# Tuning an antibody against a DUF4939 domain

The target is a DUF4939 domain-containing protein from Laurasiatheria, possibly just one domain of it.

Target sequence: MRGQVEGYIVKTLVRIERSRPIPFPETFDGDTDRLPEFIVQTGAYMLVDETLFSSDALKVTFLITRLTGPALQWVIPYIRKGSPLLNDYRGFLAEMKRVFGWVEDEDF

The binder is an antibody Fv, numbered sequentially along each chain.

Starting design: VH: EVQLVESGGDLVKPGGSLKLSCAASGFTFDDYLMSWVRQTPDKRLEWVATIVPVVGVMYYPDTVKGRFTISRDNAKNTLYLQMSSLKSEDTAMYYCTRIFRSFRFGVPVINYWGQGTSVTVSS VL: NIMMTQSPSSLAVSAGEKVTMNCKSSQSLLVSESGKNNLAWYQQKPGQSPKLLIYWASNRASGVPDRFTGSGSGTDFTLTISSVQTEDLAVYYCHQGLRLSQITFGGGTKLEIK

Co-folded model of the target and the binder:
Amino acid sequence: MRGQVEGYIVKTLVRIERSRPIPFPETFDGDTDRLPEFIVQTGAYMLVDETLFSSDALKVTFLITRLTGPALQWVIPYIRKGSPLLNDYRGFLAEMKRVFGWVEDEDF
Amino acid sequence: EVQLVESGGDLVKPGGSLKLSCAASGFTFDDYLMSWVRQTPDKRLEWVATIVPVVGVMYYPDTVKGRFTISRDNAKNTLYLQMSSLKSEDTAMYYCTRIFRSFRFGVPVINYWGQGTSVTVSS
Amino acid sequence: NIMMTQSPSSLAVSAGEKVTMNCKSSQSLLVSESGKNNLAWYQQKPGQSPKLLIYWASNRASGVPDRFTGSGSGTDFTLTISSVQTEDLAVYYCHQGLRLSQITFGGGTKLEIK
């Protein structure tokens, strides 16, 4: 499973780089203050070419390729277990917000 | 009802160590930033440490970095502060706090404070 | 680091009077994406823990009487109590946490009732 997931990530990254001359969005290392910027910038990047990001699995995989440090370490168990979130872009973003200490749109 | 109850404050000698605990209830502990804030005898408030819920990233001011460690046990709904190399300047009331941070608005707020636990560092 | 300066350090007034106290930050607390200022006010009555009074510079927390008003933007903020009550005896602190690595409080304003 680990080798298959790593191969899929590398293959997806190579495909995206060959398709786009524009630099990737900056990586996210788990500095929780920067999570909103990460979500906005990666979302904007994927909107530029919807054919390249045609499924939730491709969108989530792209997000994972932008993770480093503690953020990457956090997501590894989800990959190893084959979490349903790997195929659910909005659900993956909601989980990221939760685990990095952000509350969705609500008054306190 | 949100409740934060600190314990473990004591009188210790300089260079000593102490571990504070904060029992949390009335909310989903795993969803929130938790922090320690201390109040020194002159009534000034000083932030001491913050910990991110699940991923556990920790933040400290330079005054305590390397001496204090914040941690959490999400299964027990408990926040900790391990203090070492204690100095007289660490004498304070230590408050457990919960930080609410709206994704839409991005402005964090300490919306709950515990009752505090007293730490005195003197020879 | 963002420094927070409160003034005055203390004041004494009679019940029913209007009170104004100030908080200045060394950097702007305005979050441009939301238009909200990252400033809160806390009230600490004698023998009690601090309590959230005002958040986002001007929003009253739940249960806070209408006589408390927060105002200001950027670097200059004001807490006003329109008609001080005896139970308002407290120290008032401003606070910012624009970055979790730099959370700071003002030195406090002690309000006494003559």
């Amino acid at each position: 499973m680990r080798g298959q997931v790593e191969g899929y990530i590398v293959k997806t990254l190579v495909r995206i780089e060959r398709s786009r001359p524009i630099p990737f969005p900056e990586t996210f290392d788990g500095d929780t203050d920067r999570l909103p910027e990460f979500i906005v910038q990666t979302g904007a990047y994927m909107l530029v070419d919807e054919t390249l990001f045609s499924s939730d699995a491709l969108k989530v995989t792209f997000l994972i390729t932008r993770l480093t440090g503690p953020a990457l370490q956090w997501v590894i168990p989800y990959i190893r277990k084959g979490s349903p979130l790997l195929n659910d872009y909005r659900g993956f973003l909601a989980e990221m917000k939760r685990v990095f200490g952000w509350v969705e749109d609500e008054d306190f | 009802e949100v409740q934060l109850v600190e314990s473990g404050g004591d009188l210790v000698k300089p260079g000593g160590s102490l571990k504070l605990s904060c029992a949390a209830s009335g909310f989903t502990f795993d969803d929130y930033l938790m922090s320690w804030v201390r109040q020194t005898p002159d009534k000034r408030l000083e932030w001491v440490a913050t910990i991110v819920p699940v991923v556990g990233v920790m933040y400290y001011p330079d005054t305590v970095k390397g001496r204090f460690t914040i941690s959490r046990d999400n299964a027990k709904n408990t926040l900790y502060l391990q203090m070492s190399s204690l100095k007289s300047e660490d004498t304070a009331m230590y408050y457990c706090t919960r930080i609410f941070r709206s994704f839409r608005f991005g402005v964090p707020v300490i919306n709950y404070w515990g009752q505090g636990t007293s730490v005195t560092v003197s020879s | 680091n963002i420094m927070m300066t409160q003034s005055p350090s203390s004041l004494a007034v009679s019940a029913g009077e209007k009170v104004t106290m100030n908080c200045k930050s060394s950097q702007s607390l305005l979050v441009s994406e939301s238009g909200k200022n990252n400033l809160a006010w806390y009230q600490q009555k004698p023998g009690q823990s601090p309590k959230l009074l005002i958040y986002w510079a001007s929003n009253r927390a739940s249960g806070v009487p209408d006589r408390f008003t927060g105002s200001g933007s950027g670097t200059d903020f004001t807490l006003t109590i329109s008609s001080v009550q005896t139970e308002d005896l407290a120290v008032y602190y401003c606070h910012q946490g624009l970055r979790l690595s730099q959370i700071t409080f003002g030195g406090g304003t002690k309000l006494e009732i003559k």

The site combines helical surface, including target Pro36, Trp74 and Arg98, with loops around Gly30 and from Gly101 to Phe108. All structures and binding verdicts here are computed, with no experiment behind them. Each round makes a substitution in the template, the best design so far.

## Round 1: heavy-chain V52A

Problem: Heavy-chain Val52, in CDR-H2, rests against target Thr32 and Phe100. What does a smaller side chain do?

Solution: It is predicted to be beneficial, and V52A enters the template. Ala52 only grazes target Thr32 and Val99, but heavy-chain Pro53 now reaches Val99, Val54 takes over Trp74 from Val55, and Asp30 gains a backbone hydrogen bond with Arg98. Less bulk probably lets the loop settle differently.

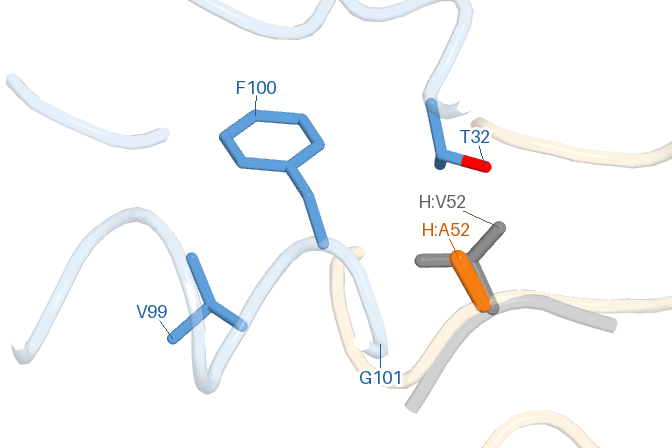
Heavy-chain V52A beside target Thr32, Val99, Phe100 and Gly101, with the old side chain gray, the new one orange and target residues blue. These views use one predicted model apiece and draw its polar contacts as dashes; the text follows the consensus of the predictions, so the two can differ.

## Round 2: heavy-chain S102M

Problem: Heavy-chain Ser102, in CDR-H3, brushes target Trp102 and Val103. How does methionine fare?

Solution: Predicted affinity is lower. Met102 lies against target Asp105, whose charge is probably a poor match for a greasy side chain.

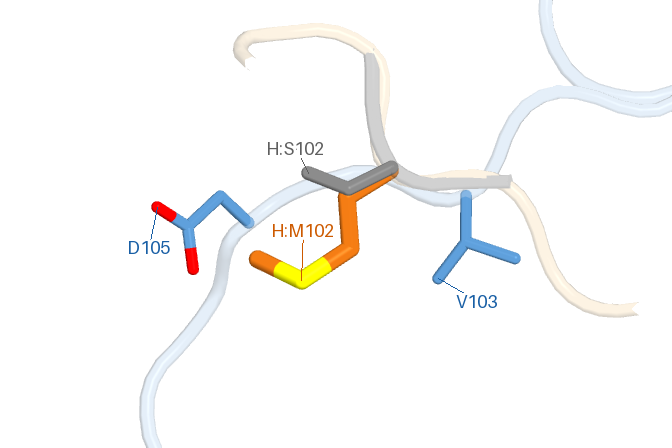
Heavy-chain S102M with target Val103 and Asp105.

## Round 3: heavy-chain Y59R

Problem: Heavy-chain Tyr59, in CDR-H2, hydrogen-bonds to target Asp31 and the Thr32 backbone. What if it becomes arginine?

Solution: The predicted effect is negative. Arg59 forms a salt bridge with Asp31, which apparently cannot make up for tyrosine's hydrogen bonds.

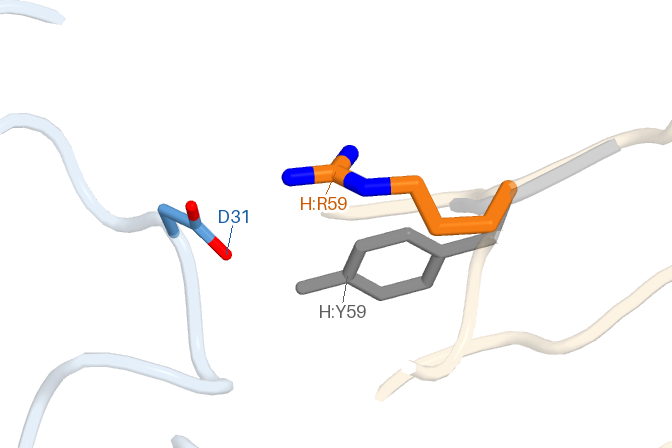
Heavy-chain Y59R with target Asp31, the old binder overlaid on the new pose.

## Round 4: heavy-chain V54W

Problem: Heavy-chain Val54, in CDR-H2, contacts target Trp74, Val99 and Phe100 and shares a backbone hydrogen bond with Val99. How does tryptophan compare?

Solution: It is predicted to be very harmful. Trp54 touches only Val99, without the bond, and heavy-chain Val55 takes up the hydrophobic patch. The ring is probably too large.

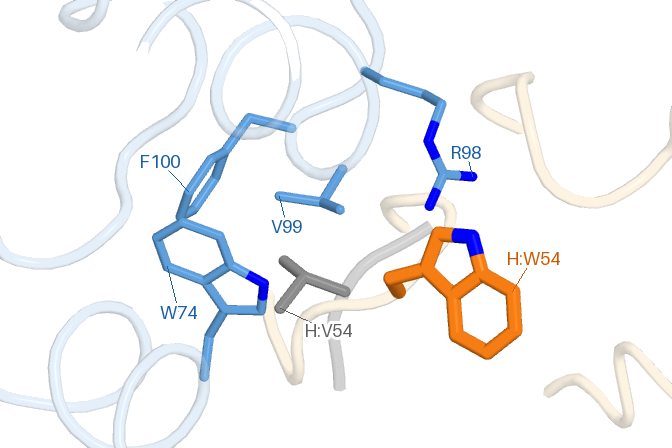
Heavy-chain V54W with target Trp74, Arg98, Val99 and Phe100.

## Round 5: heavy-chain L33Y

Problem: Heavy-chain Leu33, in CDR-H1, sits against target Gly101. What happens with tyrosine?

Solution: The design is far inferior by the score, and no reliable pose emerges. Glycine permits a close approach, which may leave no room for a ring.

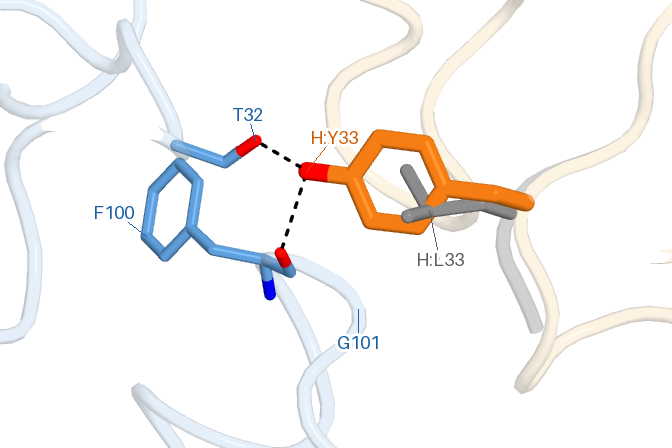
Heavy-chain L33Y with target Thr32, Phe100 and Gly101.

## Round 6: heavy-chain Y59K

Problem: What if lysine replaces heavy-chain Tyr59, the partner of target Asp31 and Thr32?

Solution: Predicted affinity is much lower. Lys59 finds no stable contact, suggesting that positive charge alone cannot hold this acidic loop.

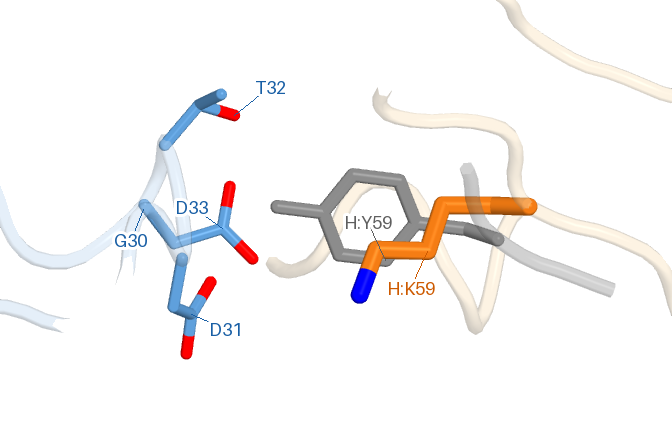
Heavy-chain Y59K with target Gly30, Asp31, Thr32 and Asp33.

## Round 7: heavy-chain P53L

Problem: Heavy-chain Pro53, in CDR-H2, meets target Val99 and Gly101. What does leucine change?

Solution: It is predicted to be strongly deleterious. Leu53 stays against Val99 and takes over the backbone bond from heavy-chain Val54, but loses Gly101. Proline's rigidity may keep the loop in register.

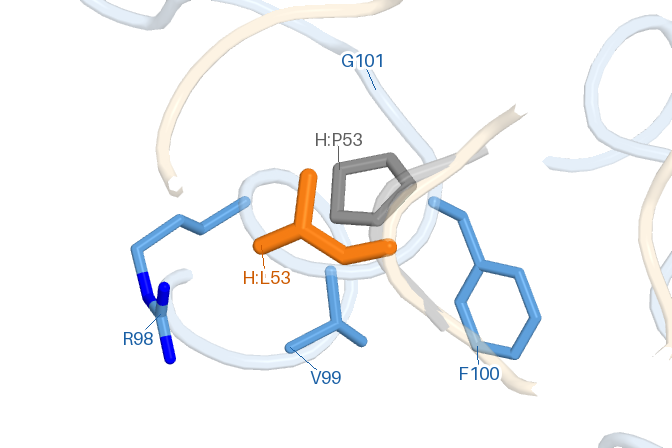
Heavy-chain P53L with target Arg98, Val99, Phe100 and Gly101.

## Round 8: heavy-chain Y59W

Problem: Heavy-chain Tyr59 bonds to target Asp31 and Thr32. How does a larger aromatic perform?

Solution: The predicted effect is strongly negative. Trp59 leans on Thr32 but makes neither hydrogen bond, so ring contact alone seems insufficient.

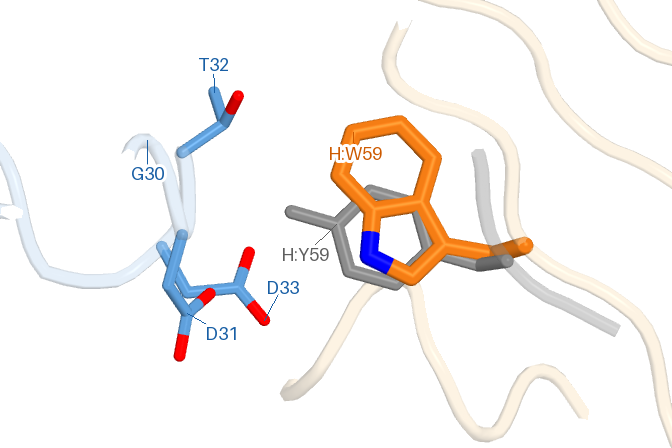
Heavy-chain Y59W with target Gly30, Asp31, Thr32 and Asp33.

## Round 9: heavy-chain R101K

Problem: Heavy-chain Arg101, in CDR-H3, forms a salt bridge with target Asp33, hydrogen-bonds to Thr32, contacts Trp102 and pairs backbones with Val103. What follows from lysine?

Solution: It is predicted to be harmful. Lys101 keeps these contacts except the Thr32 hydrogen bond. Arginine's branched tip is probably better at serving Thr32 and Asp33 together.

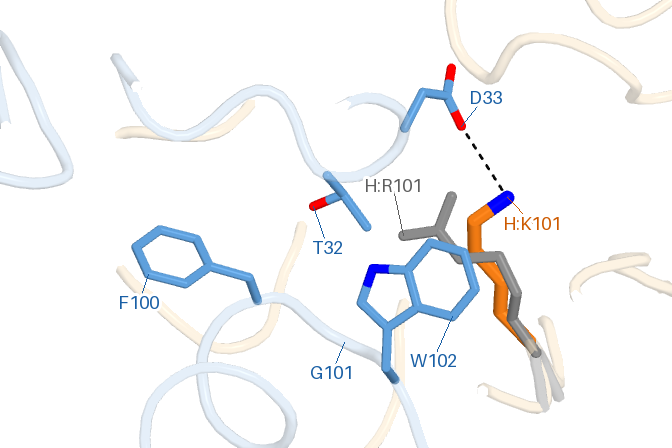
Heavy-chain R101K with target Thr32, Asp33, Phe100, Gly101 and Trp102.

## Round 10: heavy-chain V57N

Problem: Heavy-chain Val57, in CDR-H2, touches target Gly30 and Phe100. How does polar asparagine fare?

Solution: Predicted affinity is far lower. Asn57 hydrogen-bonds to the Gly30 backbone but gives up Phe100, which likely prefers a nonpolar neighbor.

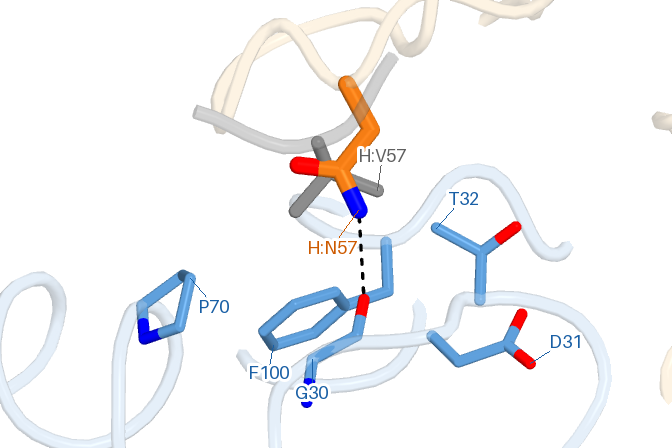
Heavy-chain V57N with target Gly30, Asp31, Thr32, Pro70 and Phe100.

## Round 11: heavy-chain R101W

Problem: Heavy-chain Arg101 engages target Thr32, Asp33, Trp102 and Val103. What about tryptophan?

Solution: It is predicted to be highly deleterious, and the complex has no dependable pose. A bulky, neutral ring cannot supply the salt bridge and may not fit.

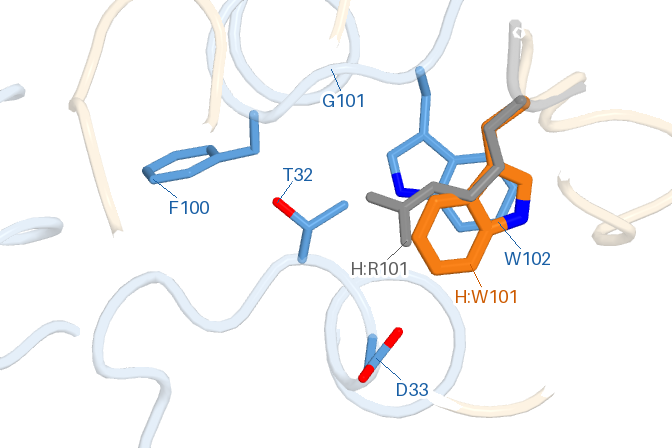
Heavy-chain R101W with target Thr32, Asp33, Phe100, Gly101 and Trp102.

## Round 12: heavy-chain F100R

Problem: Heavy-chain Phe100, in CDR-H3, lies against target Val103 and Phe108, near several acidic residues. What does arginine do?

Solution: The design is inferior by the score. Arg100 keeps both contacts, adding a salt bridge with Asp105 and a hydrogen bond to the Asp107 backbone. These gains leave the result unexplained, though a ring may suit the nonpolar partners better.

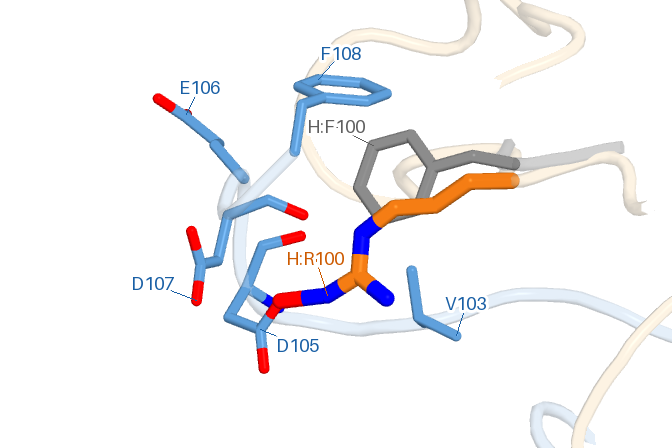
Heavy-chain F100R with target Val103, Asp105, Glu106, Asp107 and Phe108.

## Round 13: heavy-chain N111L

Problem: Heavy-chain Asn111, in CDR-H3, contacts target Phe108. How does leucine compare?

Solution: Predicted affinity is lower. Leu111 still touches Phe108, so local contacts offer no explanation. Farther away, heavy-chain Val54 loses its backbone bond with target Val99.

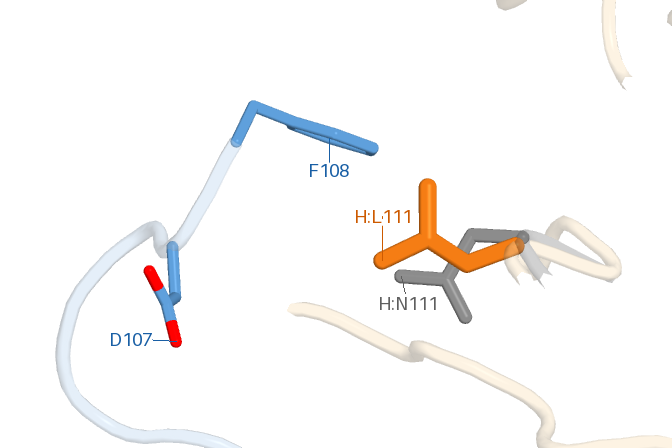
Heavy-chain N111L with target Asp107 and Phe108.

## Round 14: heavy-chain F103W

Problem: Heavy-chain Phe103, in CDR-H3, sits among target Pro36, Ile39, Lys97 and Trp102 and pairs backbones with Val103. What does a larger ring do?

Solution: It is predicted to be helpful, and F103W joins V52A in the template. Trp103 keeps those contacts and also reaches target Leu35 and Glu104, probably filling a largely hydrophobic pocket more completely.

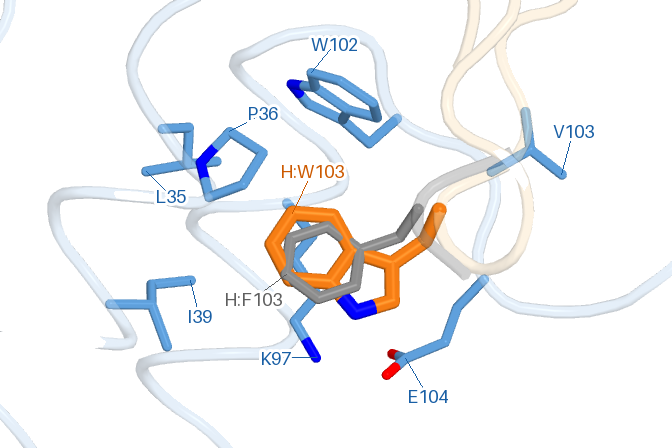
Heavy-chain F103W with target Leu35, Pro36, Ile39, Lys97, Trp102, Val103 and Glu104.

## Round 15: heavy-chain D31S

Problem: Heavy-chain Asp31, in CDR-H1, forms a salt bridge with target Arg98. What happens with uncharged serine?

Solution: It is predicted to be neutral, and the template stays unchanged. Ser31 touches Arg98 without the salt bridge, which may matter little with heavy-chain Asp30 nearby.

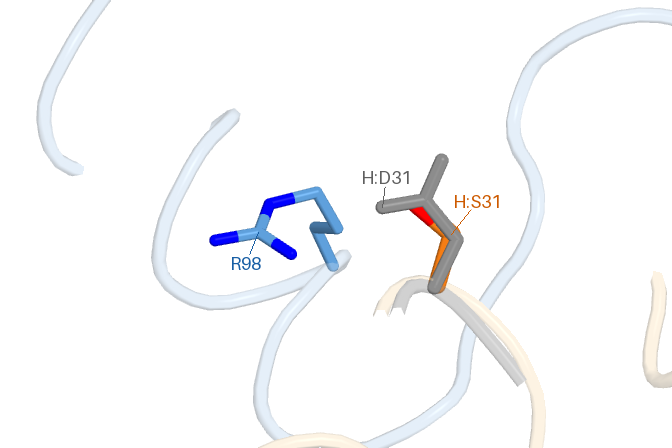
Heavy-chain D31S with target Arg98.

## Round 16: heavy-chain Y59F

Problem: Heavy-chain Tyr59 hydrogen-bonds to target Asp31 and Thr32. What if only its hydroxyl is removed?

Solution: Predicted affinity is much lower. Phe59 merely skims both residues. Together with the other substitutions here, this points to the precisely placed hydroxyl as the key feature.

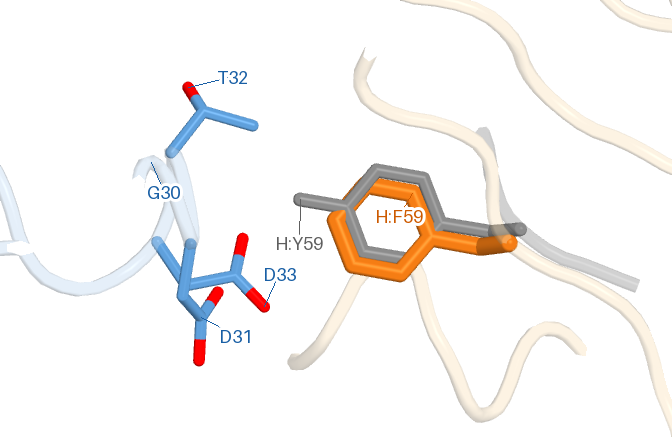
Heavy-chain Y59F with target Gly30, Asp31, Thr32 and Asp33.

## The resulting design

The best design carries heavy-chain V52A and F103W. It is far superior to the start by the score, with a confidently modelled interface.

Final design: VH: EVQLVESGGDLVKPGGSLKLSCAASGFTFDDYLMSWVRQTPDKRLEWVATIAPVVGVMYYPDTVKGRFTISRDNAKNTLYLQMSSLKSEDTAMYYCTRIFRSWRFGVPVINYWGQGTSVTVSS VL: NIMMTQSPSSLAVSAGEKVTMNCKSSQSLLVSESGKNNLAWYQQKPGQSPKLLIYWASNRASGVPDRFTGSGSGTDFTLTISSVQTEDLAVYYCHQGLRLSQITFGGGTKLEIK

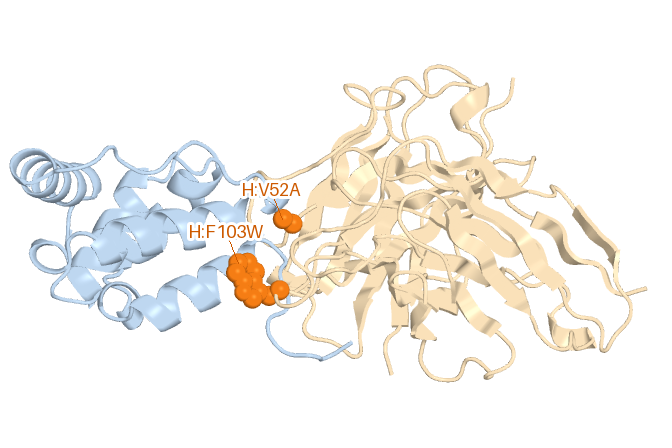
The final complex, target pale blue and binder pale orange, with side chains that differ from the start as orange spheres.

## What this target wants

The predictions favor tryptophan at heavy-chain 103, in the pocket around target Pro36, Ile39 and Trp102. For the loop from target Asp31 to Asp33, they favor heavy-chain Tyr59 and Arg101 over every replacement tried.

Around target Val99 to Gly101, they favor compact nonpolar side chains: heavy-chain Leu33, Ala52, Pro53, Val54 and Val57. At target Phe108, they favor keeping heavy-chain Phe100 and Asn111. Light-chain Leu52 and Tyr55 also contact that residue but go untested, while the charge on heavy-chain Asp31 appears dispensable.

The predictions argue against added bulk at heavy-chain 33, 53 and 54, methionine at 102, and trading a well-fitted side chain for a new polar contact, as at 57, 59 and 100.